Engineer: The target is a monooxygenase, or possibly one domain of one. Target sequence: MPQDGPNVDVEIDPAHFRDVLGNYPTGVCVITASHASNGAVGIVVGSFGSVSLDPPLVAFYIGKGSGSWPQVRECGQFCVNVLGEDQLDLCGRIASRREDKFHDVAHRLTENGMPVLDDVVAYIECAIDAEIDAGDHFIVLGRVINLTTERDVGPLLFFRGGYGRFKELDE
The binder is a nanobody of 117 residues, numbered sequentially along the chain. Starting sequence: EVQLVESGGGLVQTGGSLRLSCTASGSIFSLMWLGWYRQVPGTQYELVAGISVRGGTNYEDSVKGRFTISRDNAKNTLYLQMNSLKPEDTGMYYCAGQYDLDVEYSWGQGTQVTVSS
Where on the target does it sit?

Analyst: On a mixed surface. Helices supply Ala15, Arg18, Asp19, Leu21, Gly22 and the stretch from Leu88 to Ala95. Strands supply Val28, Val44, Val45, Phe158 and Tyr163, among others, and loops add Arg97, Arg98, Lys101, Asp104, Arg160 and Gly161. So there are greasy patches ringed by charge, much of it positive. The binder's CDR3 lies across the strands, CDR1 and CDR2 reach Ala15, Asp19 and the Arg160 to Tyr163 edge, and framework residues such as Tyr37, Gln44 and Leu47 cover the Leu88 to Arg93 helix. The structures are models, and every ranking here comes from a computed score of the interface, not from a binding experiment.

Engineer: The first candidate combines W33E in CDR1 with Q98T and Y99L in CDR3. In the start, Trp33 packs on the target's Tyr163, Gln98 hydrogen-bonds to that same tyrosine, and Tyr99 packs on Arg18. What happens?

Analyst: It ranks far worse than the start, which remains the running best. The model no longer places the binder with confidence, so there are no new contacts to read. W33E trades a broad aromatic surface for a charge beside Tyr163, which plausibly hurts, but the three substitutions can't be separated.

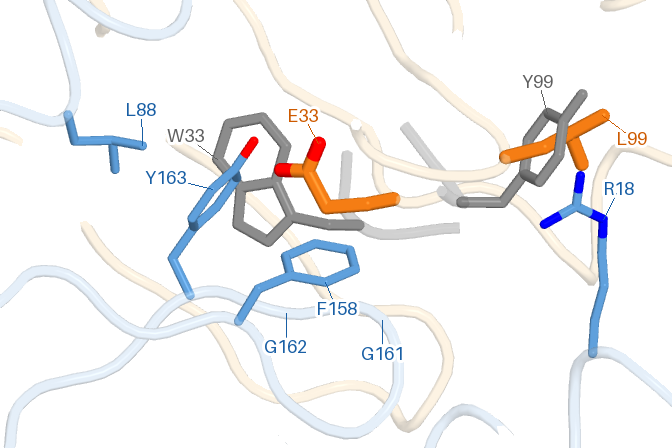
Close-up of W33E and Y99L near the target's Arg18, Phe158 and Tyr163, with old side chains in gray, new ones in orange and target residues in blue. Each close-up shows one of several predicted models, with close polar atoms joined by dashes; the description keeps to bonds found in a majority of the models.

Engineer: Next is a single substitution in CDR2, S52T. Ser52 only grazes the target's Gly161 and Gly162. Does one extra methyl group matter?

Analyst: In the predictions, a great deal: the candidate ranks far worse, and the running best is unchanged. Again the modelled placement is too uncertain to give contacts for Thr52, so nothing at the interface explains the size of the drop.

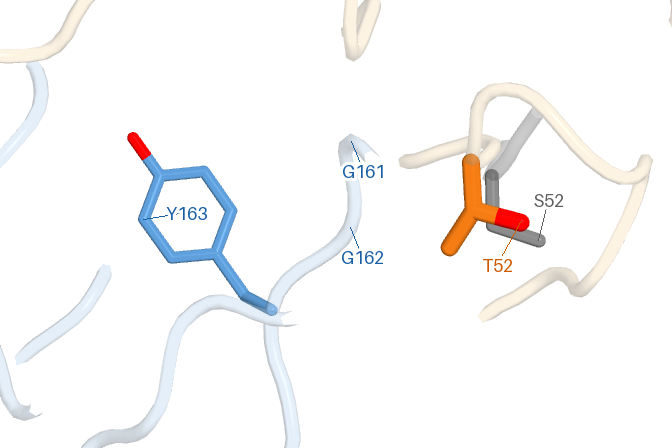
Close-up of S52T beside the target's Gly161, Gly162 and Tyr163.

Engineer: Now three changes in CDR3: Y99I, L101K and Y105R. Tyr99 packs on Arg18. Leu101 packs on Val45, Gly46, Phe158 and Tyr163. Tyr105 packs on Gly92 and Ala95, shares a backbone-to-backbone hydrogen bond with Ala95, and also hydrogen-bonds to Tyr163.

Analyst: This candidate ranks worse, so the start is still the running best. Ile99 keeps the packing on Arg18. The binder's new Lys101 lies against Thr26, Gly46 and Phe158, while Arg105 keeps Ala95 and the Tyr163 hydrogen bond but loses Gly92 and the backbone bond. The binder's Glu104 also loses its salt bridge with the target's Lys101. One likely factor is the charge that L101K brings to a largely greasy contact, though the trio hides each share.

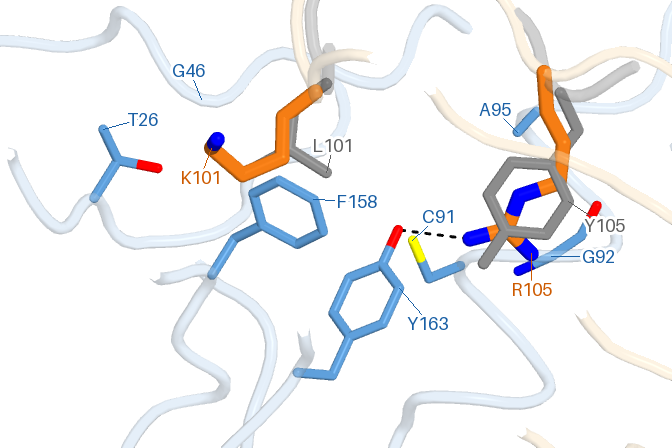
Close-up of L101K and Y105R near the target's Gly46, Gly92, Ala95, Phe158 and Tyr163.

Engineer: The next candidate carries L31I and M32R in CDR1 plus S52I in CDR2. Leu31 packs on Ala15 and Asp19, while Met32 and Ser52 make only glancing contact around Gly161.

Analyst: It ranks far worse and is set aside. There is no dependable placement, hence no contacts for any of the three new side chains. The interface gives no basis for blaming one of them.

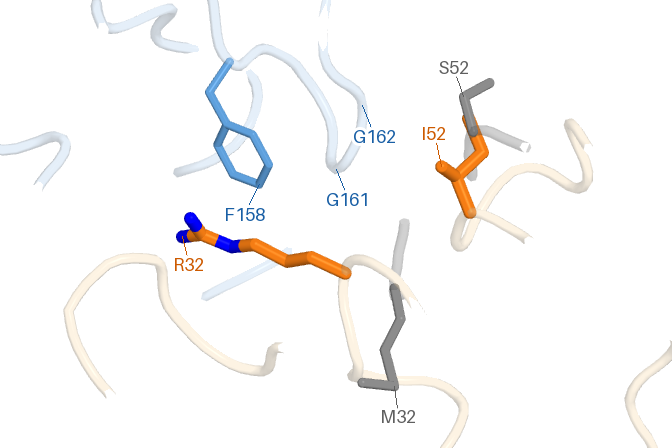
Close-up of M32R and S52I near the target's Phe158, Gly161 and Gly162.

Engineer: V103L, alone, in CDR3. Val103 has no lasting contact with the target in the model. Can lengthening it do anything?

Analyst: The candidate ranks better and becomes the running best, so Leu103 is carried forward. The contacts don't say why: Leu103 shows no steady contact here either, and Glu104 loses its salt bridge with the target's Lys101.

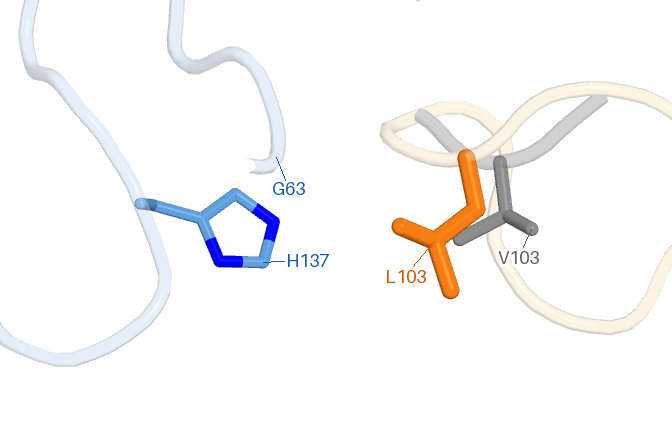
Close-up of V103L near the target's Gly63 and His137.

Engineer: On that background, L31Y. Leu31 now packs on Ala15, Arg18 and Asp19. How does an aromatic ring fare there?

Analyst: It ranks about level with the running best, which stays in place. Tyr31 still packs on Ala15 and Asp19 but no longer on Arg18. Probably the ring offers enough surface to stand in for leucine without improving on it.

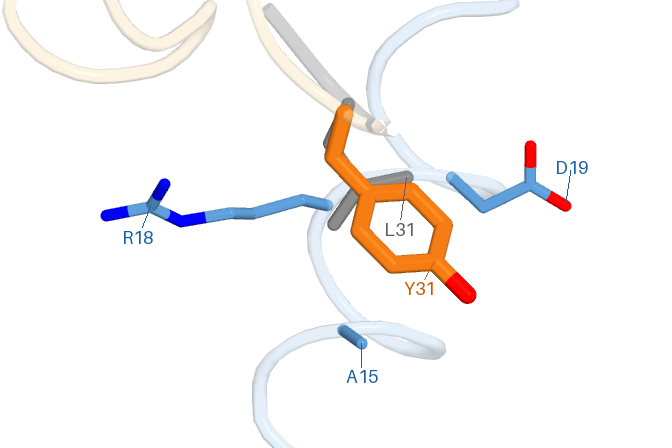
Close-up of L31Y beside the target's Ala15, Arg18 and Asp19.

Engineer: Another trio: S52E in CDR2, with L101K and D102E in CDR3. In the running best all three old residues touch the target only lightly, Ser52 at Gly161 and Gly162, Leu101 at Gly46, and Asp102 at a group including Tyr61 and His137.

Analyst: The candidate ranks far worse, and the running best holds. Its pose is not confident, so no new contacts can be trusted. Two of the substitutions introduce charge where there was none, which may contribute, but the harm can't be divided among the three.

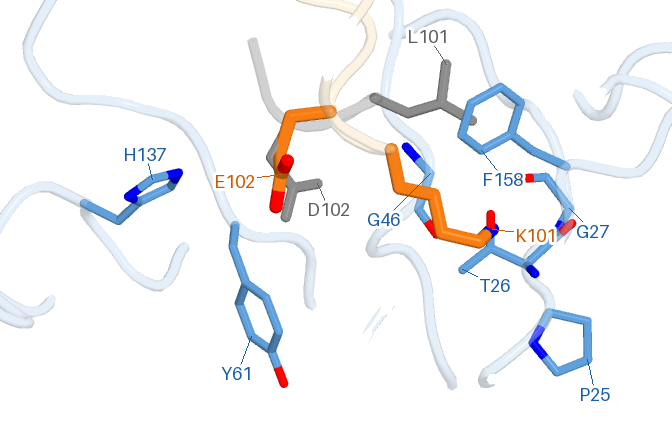
Close-up of L101K and D102E, with the variant laid onto the earlier design's pose, near the target's Gly46, Tyr61, His137 and Phe158.

Engineer: Back to position 52 by itself, with S52N. The serine still does no more than brush Gly161 and Gly162.

Analyst: No real change in rank, so Ser52 stays. Asn52 packs on Gly162, and its side chain hydrogen-bonds to the backbone of Tyr163. Those added contacts bring no predicted gain. Since asparagine is larger than threonine, bulk alone can't account for the steep fall with S52T.

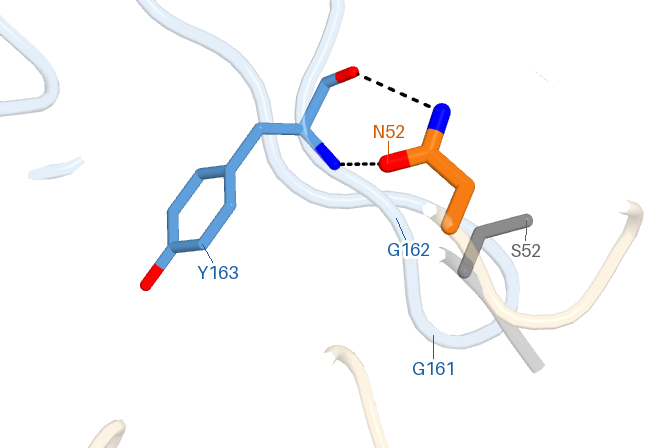
Close-up of S52N beside the target's Gly161, Gly162 and Tyr163.

Engineer: Three substitutions across three loops: I28D in CDR1, V53K in CDR2 and D100H in CDR3. Ile28 and Asp100 have no steady contacts. Val53 packs on Gly161 and pairs with it backbone to backbone.

Analyst: This one ranks better, and all three changes enter the running best. Lys53 keeps the Gly161 pairing, packs on Arg160 too, and forms a salt bridge with the target's Asp19. Asp28 packs on Ala15. His100 packs on Gly22 and Phe158, and its backbone hydrogen-bonds to Arg18. Elsewhere, Leu101 reaches Phe17 and Asp102 hydrogen-bonds to His137, while Tyr105 gives up its hydrogen bond to Tyr163. The opposite charges of Lys53 and Asp19 are a plausible source of the gain, but the credit belongs to the group.

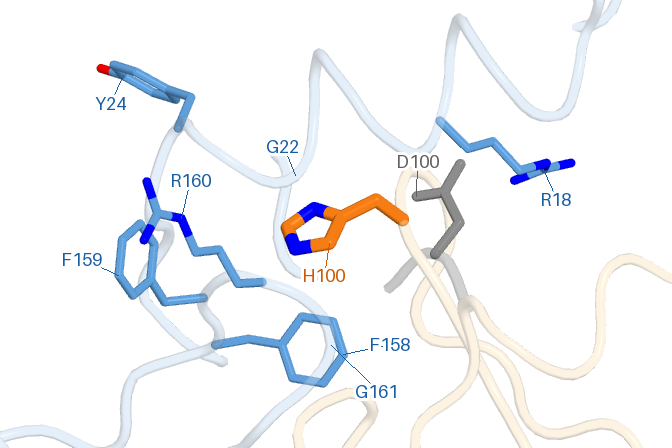
Close-up of D100H near the target's Arg18, Gly22 and Phe158.

Engineer: L103W comes next. In the running best, Leu103 now packs on Val28, Val44, Val45, Gly46 and Phe158, so this tests a much larger side chain in a greasy pocket.

Analyst: It ranks about the same, and Leu103 is kept. Trp103 packs on the very same five residues. Around it, Glu1 and Glu104 each gain a salt bridge with Arg97, while Asp102 loses His137 and Trp107 loses its hydrogen bond to the backbone of Ala95. Both side chains are largely apolar, which likely explains why either suits this pocket.

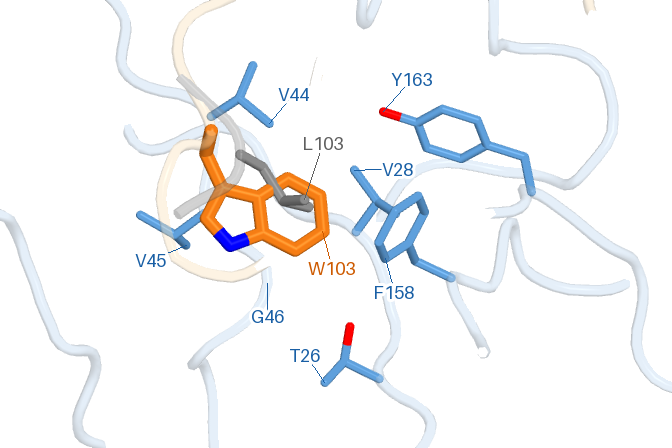
Close-up of L103W near the target's Val28, Val44, Val45, Gly46 and Phe158.

Engineer: Q98S shortens a CDR3 side chain. Gln98 packs on Phe158 and Tyr163 and hydrogen-bonds to Tyr163.

Analyst: The shorter residue ranks better, and Ser98 joins the running best. It keeps the hydrogen bond to Tyr163 but drops the packing. Nearby, Leu31 gains Arg18, and Tyr37 gains hydrogen bonds to the backbone of Leu88 and Gly92; in exchange, Trp33 loses Phe158, Leu101 loses Phe17 and Leu103 loses Val44. Perhaps a small polar side chain is enough here, holding the hydrogen bond with less bulk.

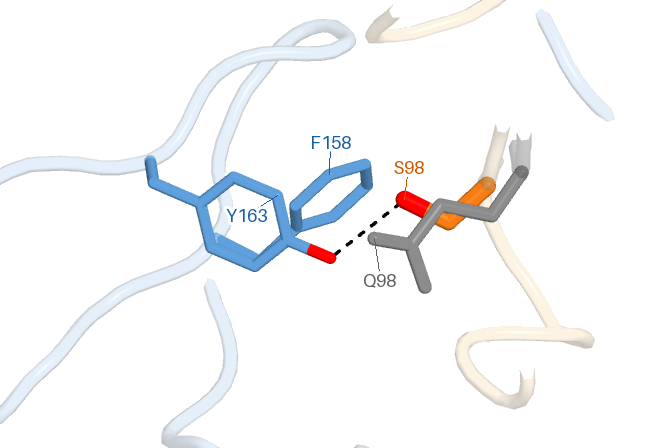
Close-up of Q98S beside the target's Phe158 and Tyr163.

Engineer: D102W, again in CDR3. In the running best, Asp102 makes a salt bridge with the target's Arg18. Can an aromatic make up for that?

Analyst: Not in the predictions: the candidate ranks worse, and Asp102 remains. Trp102 packs on Tyr61 and His137 instead. Trp33 regains Phe158, but Leu31 loses Arg18 and Leu47 loses its backbone hydrogen bond to Asp89. The likeliest reason is the lost pairing of opposite charges with Arg18.

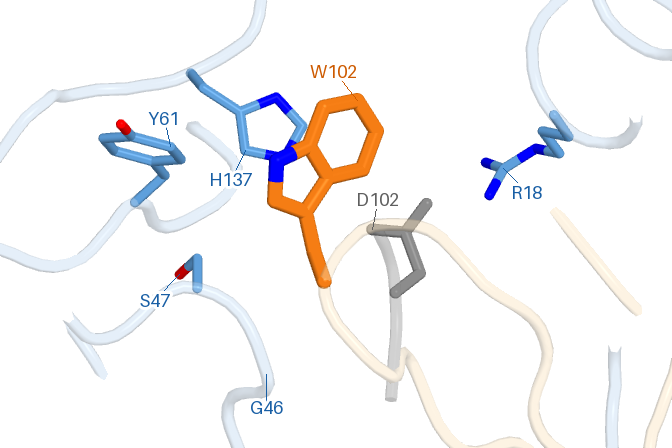
Close-up of D102W near the target's Arg18, Tyr61 and His137.

Engineer: A trio spanning all three loops: S27F, N58W and H100L. Ser27 grazes Ala15, and Asn58 has no steady contact. His100 packs on Leu21 and Gly22, and its backbone hydrogen-bonds to Arg18.

Analyst: It ranks far worse, leaving the running best as it is. Neither Phe27 nor Trp58 finds a steady contact. Leu100 packs on Arg18 and Leu21 but lacks the backbone hydrogen bond, and Tyr37 loses both of its own. Two large aromatics that touch nothing on the target offer no visible benefit, yet which substitution does the damage is unresolved.

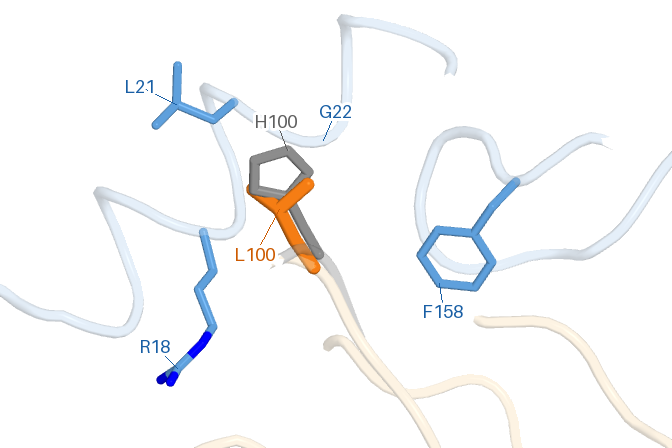
Close-up of H100L near the target's Arg18, Leu21, Gly22 and Phe158.

Engineer: Now S98G, Y99S and L101F together in CDR3. Ser98 hydrogen-bonds to Tyr163, Tyr99 both packs on and hydrogen-bonds to Arg18, and Leu101 packs on His137.

Analyst: The result ranks worse, and nothing is carried forward. Gly98 and Ser99 make only passing contact, so the hydrogen bonds to Tyr163 and Arg18 from those positions are gone. Phe101 packs on Phe17 and Leu21, and Tyr105 picks up a hydrogen bond to Tyr163. Losing the polar contacts at 98 and 99 is a reasonable suspect, though the two changes aren't tested apart.

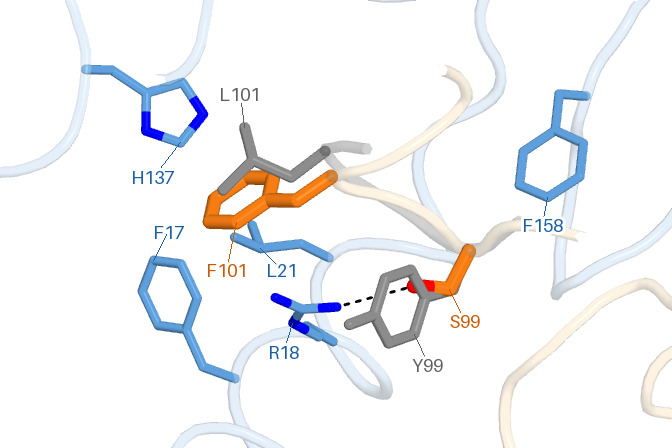
Close-up of L101F and Y99S near the target's Phe17, Arg18, Leu21 and His137.

Engineer: L101F returns with different partners, S52G and E104Q. Ser52 still only skims Gly161 and Gly162, Leu101 packs on His137, and Glu104 has light contact with several residues, among them Val44, Ala95 and Lys101.

Analyst: It ranks about the same, so the running best is retained. Gly52 skims the same glycines, and Phe101 packs on Phe17. Gln104 packs on Ala95, and its side chain hydrogen-bonds to the backbone of Val44. Tyr99 loses its hydrogen bond to Arg18, and Leu47 loses the one to Asp89. Gains and losses may offset each other; as a set, the substitutions are tolerated.

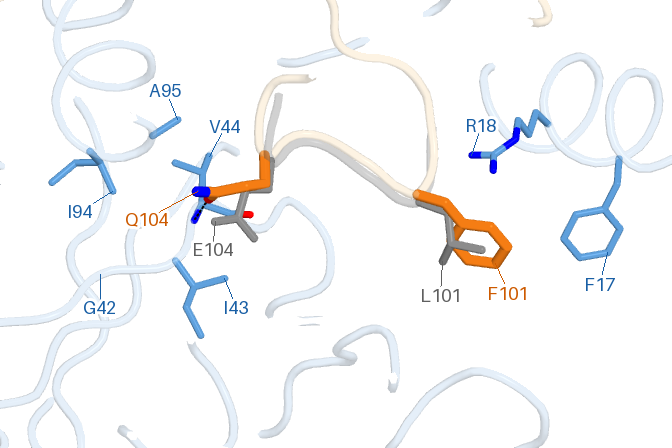
Close-up of E104Q and L101F near the target's Phe17, Val44 and Ala95.

Engineer: And L31I on its own? Leu31 packs on Ala15, Arg18 and Asp19.

Analyst: Level with the running best, so Leu31 stays. Ile31 packs on the same three residues, as expected for a side chain of equal size and similar greasiness. His100 gains packing on Arg18, while Tyr99 loses its hydrogen bond there. This also makes L31I an unlikely sole cause of the earlier collapse alongside M32R and S52I.

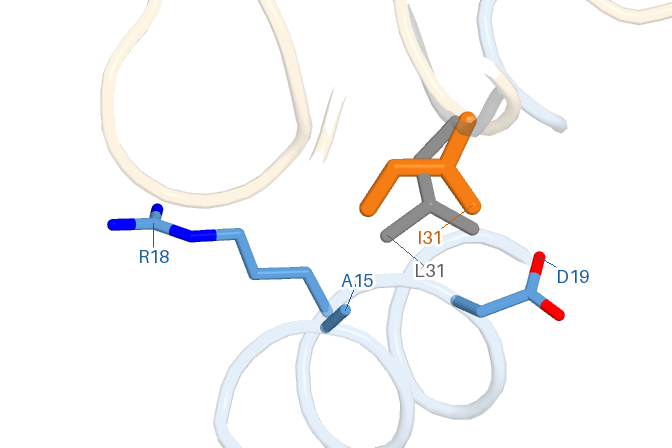
Close-up of L31I beside the target's Ala15, Arg18 and Asp19.

Engineer: Which design stands as the overall best?

Analyst: The one that has V103L, then I28D, V53K and D100H, then Q98S. It ranks far better than the start, and its modelled interface is confident. Final sequence: EVQLVESGGGLVQTGGSLRLSCTASGSDFSLMWLGWYRQVPGTQYELVAGISKRGGTNYEDSVKGRFTISRDNAKNTLYLQMNSLKPEDTGMYYCAGSYHLDLEYSWGQGTQVTVSS

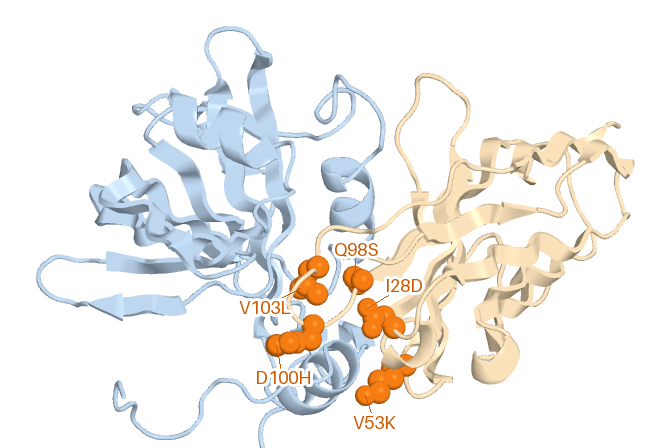
The whole final complex, with the target in pale blue, the binder in pale orange and the side chains that differ from the start shown as orange spheres.

Engineer: So what does this target want from a binder?

Analyst: The predictions favor a CDR3 that mixes greasy and polar side chains. Position 103 wants a sizable apolar residue against Val28, Val45 and Phe158: leucine ranks above valine, and tryptophan matches it. Position 102 favors aspartate, which can pair with Arg18; tryptophan ranks worse there. At 98, a small side chain that can still hydrogen-bond to Tyr163 looks best. Tyr99 is worth keeping for Arg18, although its replacements are only ever tested in groups. Position 101 accepts phenylalanine in one neutral set, whereas lysine appears only in sets that rank lower.

In the other loops, position 31 suits leucine, isoleucine or tyrosine against Ala15 and Asp19. Lysine at 53 is attractive because it can pair with Asp19, but its gain is shared with Asp28 and His100. Position 52 is touchy: serine and asparagine rank alike, glycine passes within a neutral set, and threonine ranks far worse for no visible reason. Trp33 on Tyr163, and the framework residues along Leu88 to Arg93, are contacts to preserve, though no substitution tests them singly.

What to avoid, on these predictions, is giving up the acidic partner of Arg18, putting lysine at 101, or adding bulky aromatics where they meet nothing on the target. The last two cautions rest on grouped substitutions, so they remain tentative. More contacts don't guarantee a better rank either, as S52N shows.